Our target is a protein from an unclassified cyanobacterium that contains a surface-adhesin protein E-like domain, and our sequence may cover just one domain of it. The site is a face of beta strands and their connecting loops, mixing hydrophobic, polar and charged side chains.

Here is the target: MARLTITALLTVTAVPTLWQLPSLSQATRYVSVGIDEFNKATVYLDRQSIKKTGQTSYKYTIFSSNQPITEKKERFEEDIVVNCNKMNSIVHLGSRLYDATGRLVKTDPPPGTQDVSSSSGSTTYRNANRIVCKRGR

And here is our starting design, a helical minibinder of 89 residues: MSEEEIIKEAEEIFEKIKKKPITKPFKELDEIIDKLGEAKPNAKGPAKQLAENLELLLKKAKNGEIDDNEIKQNAVKIFMIGILAIQKA

Every structure you will meet is a model, and every effect on binding is predicted by scoring those models rather than measured.

At the outset, the binder's fourth helix lies across the strands, its third sits against target Phe38, and its first reaches target Asp108. Each mutant is built on the best design so far, which I'll call the working design.

We begin with N53G/E65K, and the predicted verdict is inconsequential. Binder Asn53 hydrogen-bonds to the backbone of target Phe38, whereas glycine hardly reaches that residue. Lys65 loses the backbone hydrogen bond that Glu65 makes to target Ser119. The pose shifts and other polar contacts go too, so these bonds seem dispensable. We keep the starting design.

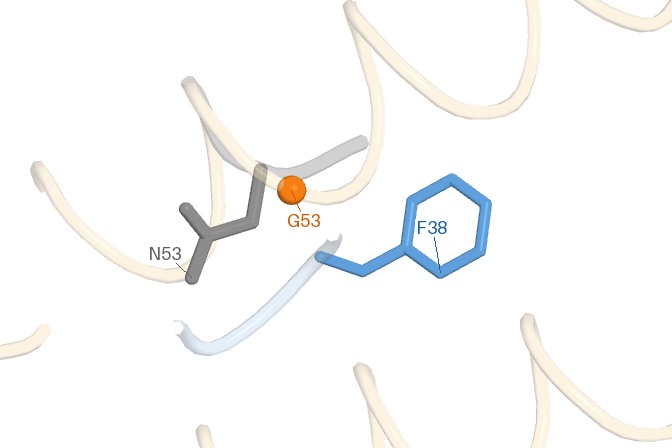
N53G beside target Phe38, with the old side chain gray, the new one orange and target residues blue, as in all close-ups. Throughout, dashed lines are the polar contacts of just the one model drawn; the text goes by what most predictions agree on, which may be fewer bonds.

Taken as a pair, E70D/K77I appears to disfavor binding strongly. The model cannot place this mutant with confidence, so we can only ask what is removed. Binder Glu70 hydrogen-bonds to target Ser119 and the Ser122 backbone, while Lys77 lies against target Phe76 and forms a salt bridge with Asp36. Aspartate has less reach and isoleucine has no charge; either could matter.

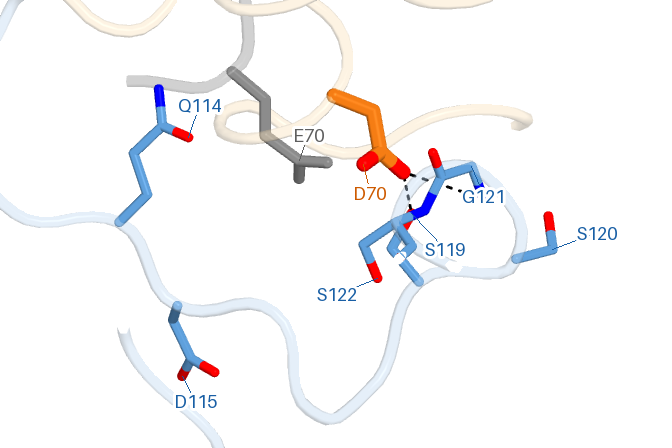
E70D with target Gln114, Asp115 and the stretch from Ser119 to Ser122.

With Q73N/I83W, the binder is predicted to hold the target more firmly. The shorter Asn73 still rests on target His92, trading its hydrogen bond there for one to Ser117. Binder Ile83 has no lasting contact, but tryptophan reaches target Leu97, Val105 and Lys106. Covering that nonpolar surface plausibly outweighs the bonds lost at binder Asp67 and Asn69, though we can't apportion the credit. This becomes the working design.

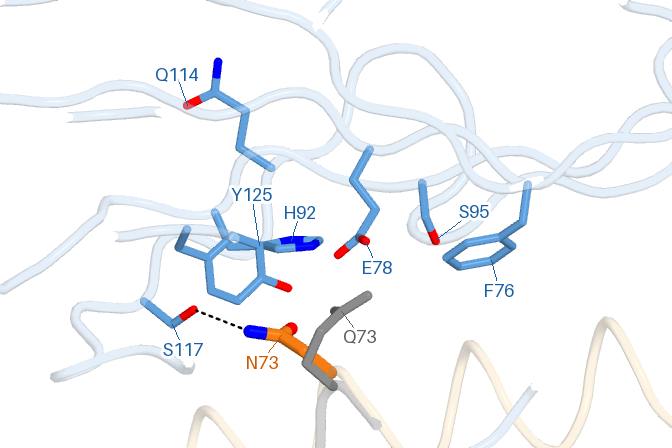
Q73N among target residues including His92, Gln114 and Ser117.

Next to the working design, E70P/L84E is expected to bind far worse. No reliable pose emerges. Binder Glu70 by now only grazes the target, but proline can disrupt a helix. Binder Leu84 nestles against target Glu74, Leu97 and Asp99, so glutamate would put a negative charge between two others. Both explanations are plausible.

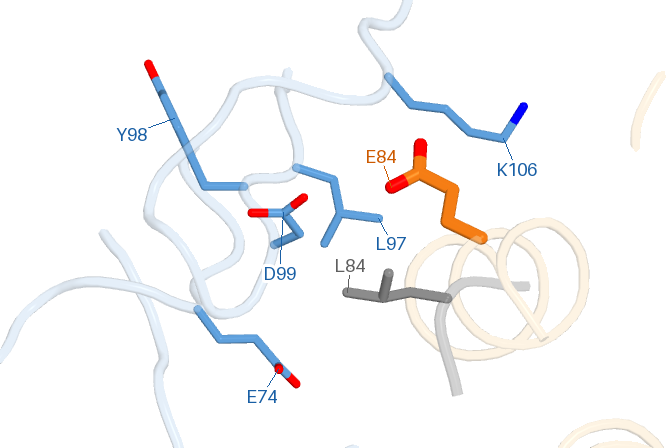
L84E, laid onto the earlier design's pose, with target Glu74, Leu97 and Asp99.

We score N69H/K77F, and the prediction is severely detrimental. The docking is too uncertain to show new contacts. Binder Asn69 had touched target Ser117 and bonded to the Ser118 backbone, and Lys77 had paired with both target Asp36 and Glu78. Both mutants replacing this lysine with a hydrophobic residue lose their pose, suggesting the acidic patch needs a positive partner, although each carries another mutation.

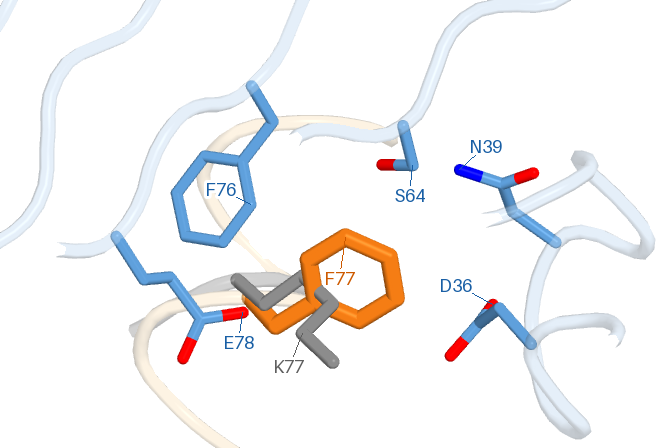
K77F with target Asp36, Phe76 and Glu78.

Taken together, F14L/I78Y appears to be binding-neutral. Binder position 14 gives up a marginal contact with target Asp108. Tyr78 keeps the isoleucine's contact with target Phe38 and adds a hydrogen bond to Asp36. But the pose moves, and binder Asn74 and Lys77 lose packing against those same residues. Gains and losses may cancel, and the working design stands.

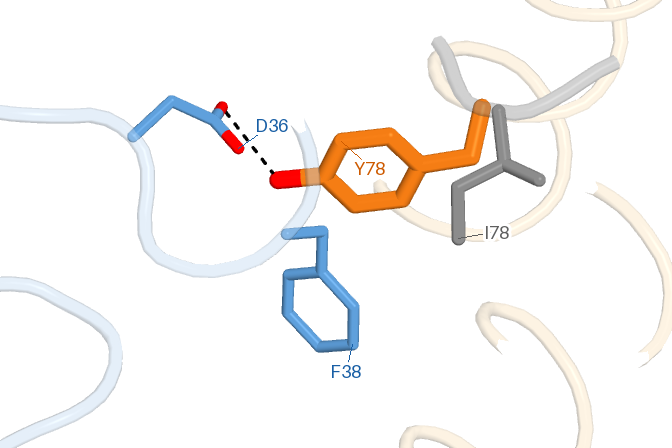
I78Y with target Asp36 and Phe38.

With F14Y/I81D, the modelled grip on the target weakens. Both new side chains make hydrogen bonds, Tyr14 to target Asp108 and Asp81 to target Asn39. What disappears is the packing of binder Ile81 against target Phe76. Swapping a hydrophobic contact for a charge beside an aromatic ring probably costs more than the bonds return.

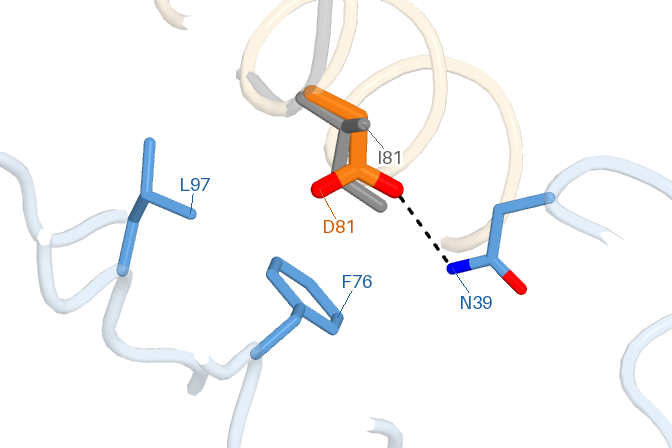
I81D with target Asn39, Phe76 and Leu97.

Compared with the working design, A51K/K72R/M80W is predicted to bind better. Binder position 51 has no stable contact either way. Arg72 moves the lysine's salt bridge from target Asp115 to Asp108. Trp80 keeps the methionine's contacts with target Phe76, Leu97 and Lys106 through Asp108, and adds Arg96; its broad ring seems suited to this strand surface. Binder Glu11 also picks up target Lys106. We carry all three mutations forward without knowing their separate shares.

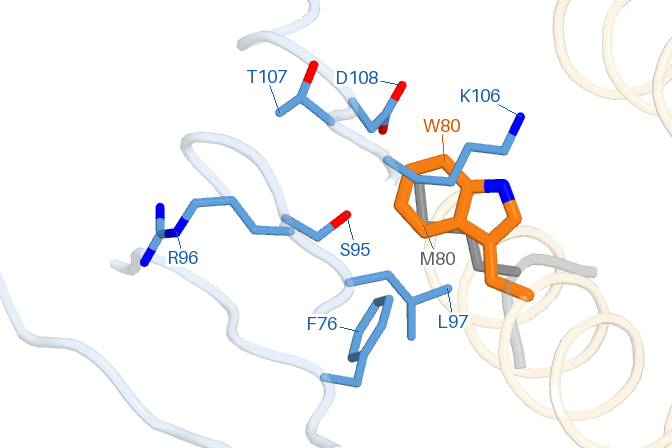
M80W with target Phe76, Arg96, Leu97 and Lys106 through Asp108.

For E11W/K18H, the computed verdict is highly detrimental. Trp11 leans on target Lys106 but cannot replace the glutamate's salt bridge, and His18 lets go of target Asp108, the lysine's partner. The first helix thus loses two charge pairs at once, which new packing elsewhere apparently cannot make up for.

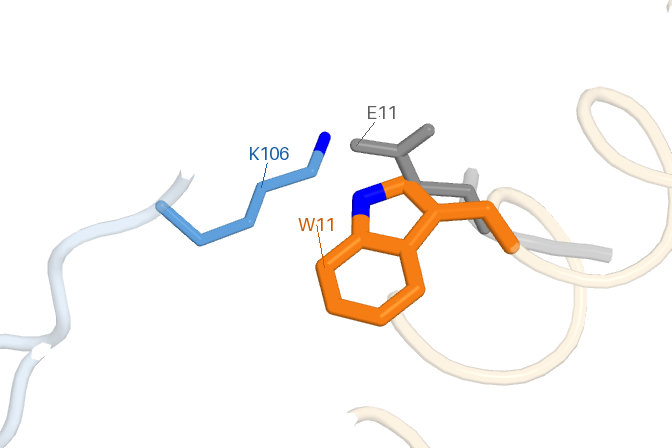
E11W beside target Lys106.

As a pair, T23R/K88R appears to favor binding. Binder position 23, in a loop, makes no persistent contact before or after. Arg88 keeps the salt bridge to target Glu74 and now packs against it too, and binder Asn53 gains a hydrogen bond to target Asn39. These small changes explain the gain only loosely, but this is our new working design.

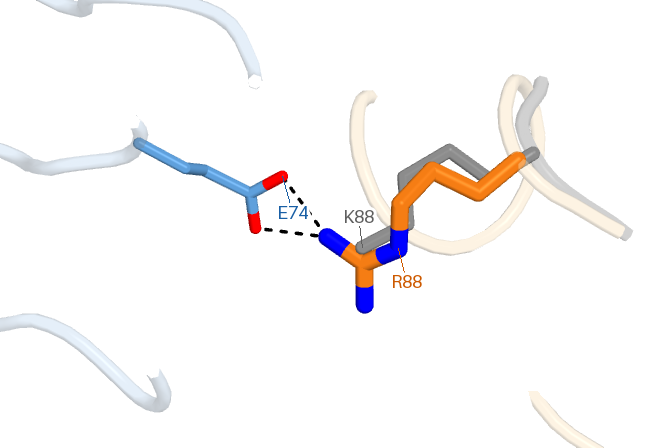
K88R beside target Glu74.

With K18I/N69D, we expect the binder to hold on less firmly. Isoleucine cannot make binder Lys18's salt bridge to target Asp108 or its hydrogen bond to the Thr107 backbone. Asp69 loses the asparagine's hold on the target's Val116 backbone and Ser117, and only brushes Thr113 and Gln114. Both replacements of Lys18 accompany a decline, hinting that its charge is useful.

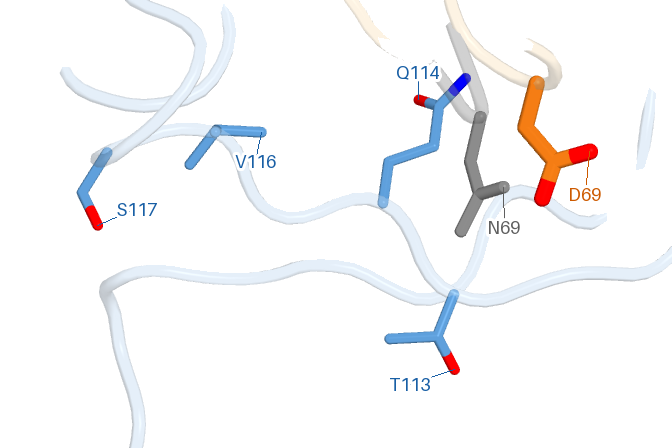
N69D with target Thr113, Gln114, Val116 and Ser117.

Set against the working design, N69T/R72H binds worse in the model. Thr69 moves from target Val116 and Ser117 to Gln114 and the Asp115 backbone. His72 touches target Pro111 and hydrogen-bonds to Asp108, but the arginine's salt bridge is gone. A mostly uncharged histidine is probably a poorer partner for that aspartate.

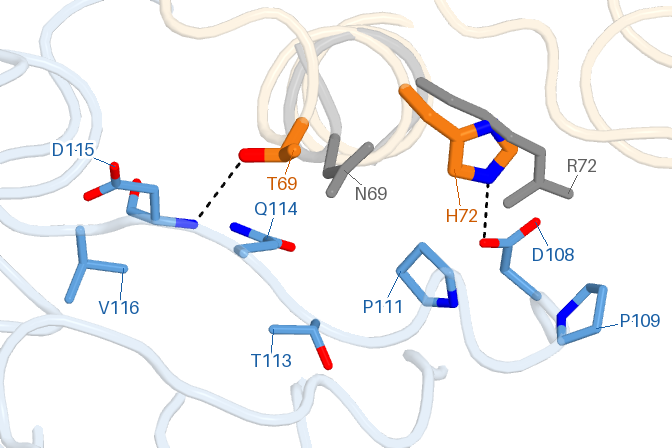
N69T/R72H with target residues including Asp108, Pro111, Gln114 and Asp115.

We score P21W/W80N, and the predicted effect is detrimental. Trp21 loses the proline's contact with target Pro111. Asn80 still touches target Phe76 and Leu97 and hydrogen-bonds to Asp108, but no longer covers Lys106 or Thr107. Binder Arg72 also loses its salt bridge, and Trp83 its contact with target Leu97, so the large ring may help seat its neighbors.

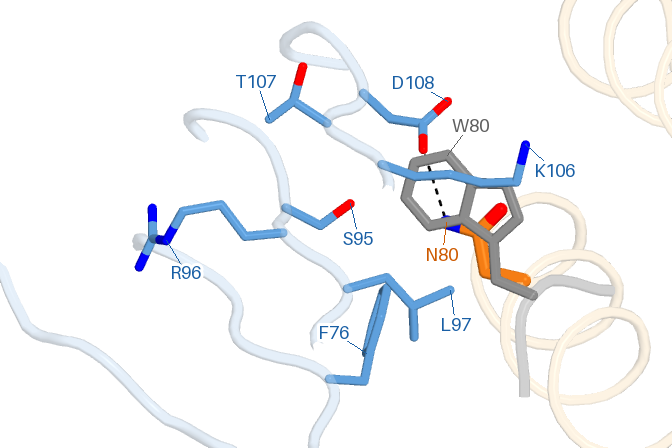
W80N with target Phe76, Leu97 and Lys106 through Asp108.

In combination, N53D/L84N appears to leave binding about where it was. Asp53 drops the hydrogen bonds to target Phe38 and Asn39, which again look expendable. Asn84 loses the leucine's contact with target Asp99, but stays against Glu74 and Leu97 and bonds to the Tyr98 backbone. So a neutral polar residue can fit here. We keep the working design.

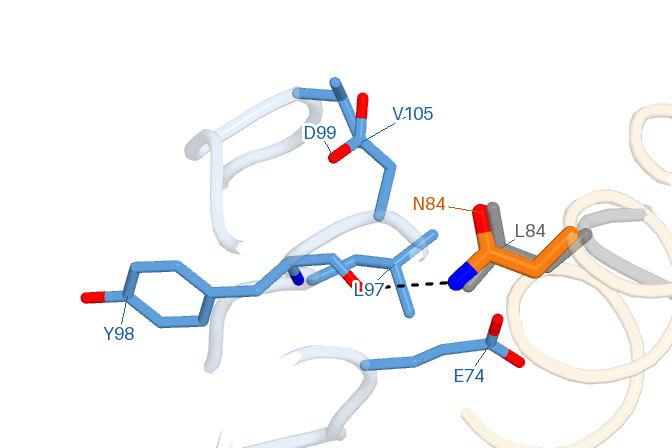
L84N with target Glu74, Leu97, Tyr98 and Asp99.

With N69H/R72H, the predicted hold is looser. His69 rests on target Val116 and Ser118 without the asparagine's backbone hydrogen bond, and His72 scarcely reaches target Asp108. Both mutants with His72 lose the salt bridge and decline, though both also change position 69. Since His69 is compatible with a pose here, Phe77 looks the likelier cause of the earlier collapse.

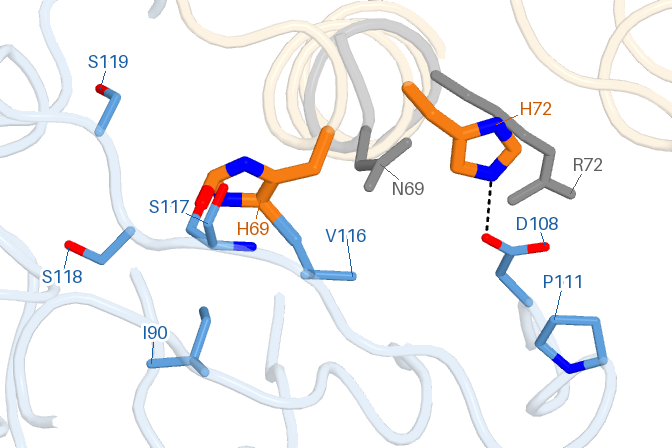
N69H/R72H with target residues including Asp108, Val116 and Ser118.

Relative to the working design, L56R/I78L is computed to bind better. Arg56 keeps the leucine's contact with target Phe38, hydrogen-bonds to its backbone and extends to Lys40, despite their like charges. Leu78 touches target Asn39 as well as Phe38, and binder Asn53 trades its hydrogen bonds to those two for packing. A closer fit around this loop is a reasonable explanation, and we adopt both mutations.

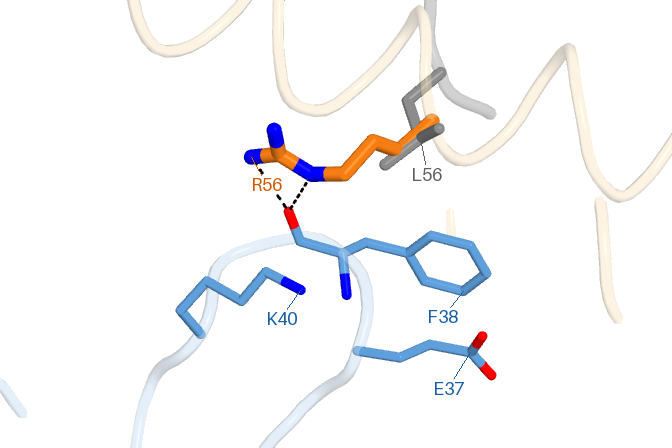
L56R with target Glu37, Phe38 and Lys40.

For N73L/W80Y, the modelled verdict is detrimental. Leu73 sits on target His92 much as asparagine does. Tyr80 retains target Phe76, Leu97 and Lys106 and bonds to the Thr107 backbone, but gives up packing on Thr107 and Asp108. As with Asn80, a hydrogen bond seems a poor exchange for tryptophan's coverage.

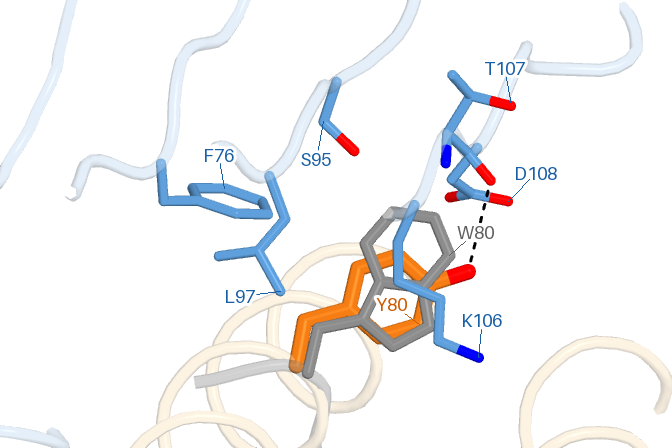
W80Y with target Phe76, Leu97 and Lys106 through Asp108.

Taken as a set, R72K/N73S/L78Y appears to disfavor binding sharply. Lys72 keeps the charge but loses the bridge to target Asp108, while Ser73 stays on target His92. Tyr78 exchanges target Asn39 for Asp36, and binder Asn53 and Lys60 lose packing on the target's Phe38 loop. Both Lys72 and Tyr78 were tolerated earlier, so the cost may depend on the combination or the changed surroundings.

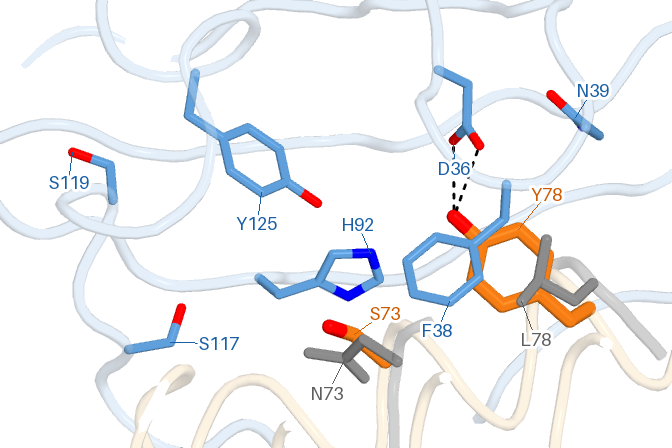
L78Y and N73S with target residues including Asp36, Phe38, Asn39 and His92.

With N53E/L84I, the binder is expected to hold the target far less firmly. Glu53 loses the asparagine's packing on target Phe38 and Asn39 and only skims the loop. Ile84 keeps target Leu97 but misses Glu74 and Asp99, perhaps because it branches nearer the backbone. Since Asp53 and Asn84 were tolerated earlier, these contacts don't fully account for so large a drop.

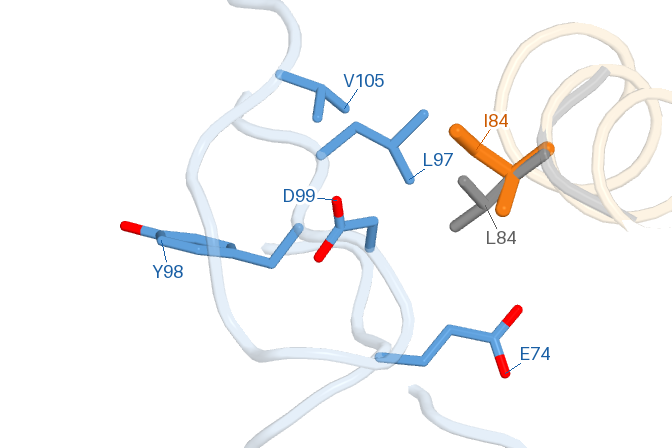
L84I with target Glu74, Leu97 and Asp99.

The best design, then, is the one we reach with L56R/I78L, which carries T23R/A51K/L56R/K72R/Q73N/I78L/M80W/I83W/K88R in all. It is predicted to bind far better than the start, with a confidently modelled interface.

Here is its sequence: MSEEEIIKEAEEIFEKIKKKPIRKPFKELDEIIDKLGEAKPNAKGPAKQLKENLERLLKKAKNGEIDDNEIRNNAVKLFWIGWLAIQRA

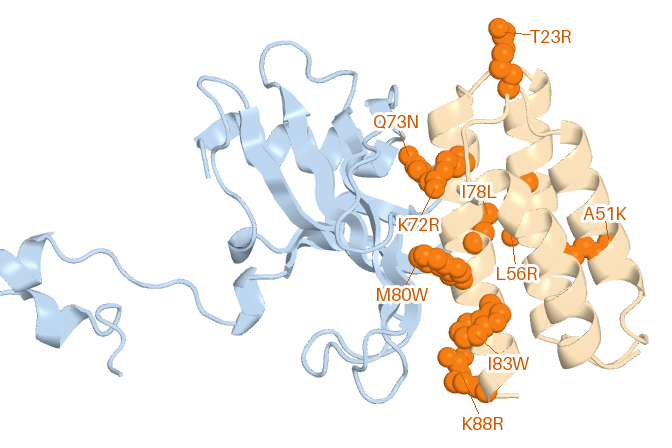
The final complex, with the target pale blue, the binder pale orange and side chains that differ from the start as orange spheres.

So what does this target want? Remembering that mutations always come in groups here, the predictions favor broad nonpolar coverage of the strands: binder Trp80 and Trp83 over target Leu97 and Lys106, Ile81 against target Phe76, and leucine or perhaps asparagine at 84 reaching target Glu74. They favor enclosing target Phe38 with binder Arg56, Leu57, Lys60 and Leu78, and resting Asn73 on target His92.

Around that core, they favor complementary charges: binder Lys77 for target Asp36, Arg72 for Asp108, Arg88 for Glu74, Lys60 for Glu37 and Glu11 for Lys106. Binder Lys18 and Asn69 also seem worth keeping, although neither has a firm contact in the final model.

The predictions argue against a hydrophobic residue at binder position 77, acids at 81 or 84, isoleucine at 84, histidine at 72, smaller replacements for Trp80, and proline or aspartate at 70. Above all, they discourage giving up packing or a salt bridge just to gain a hydrogen bond.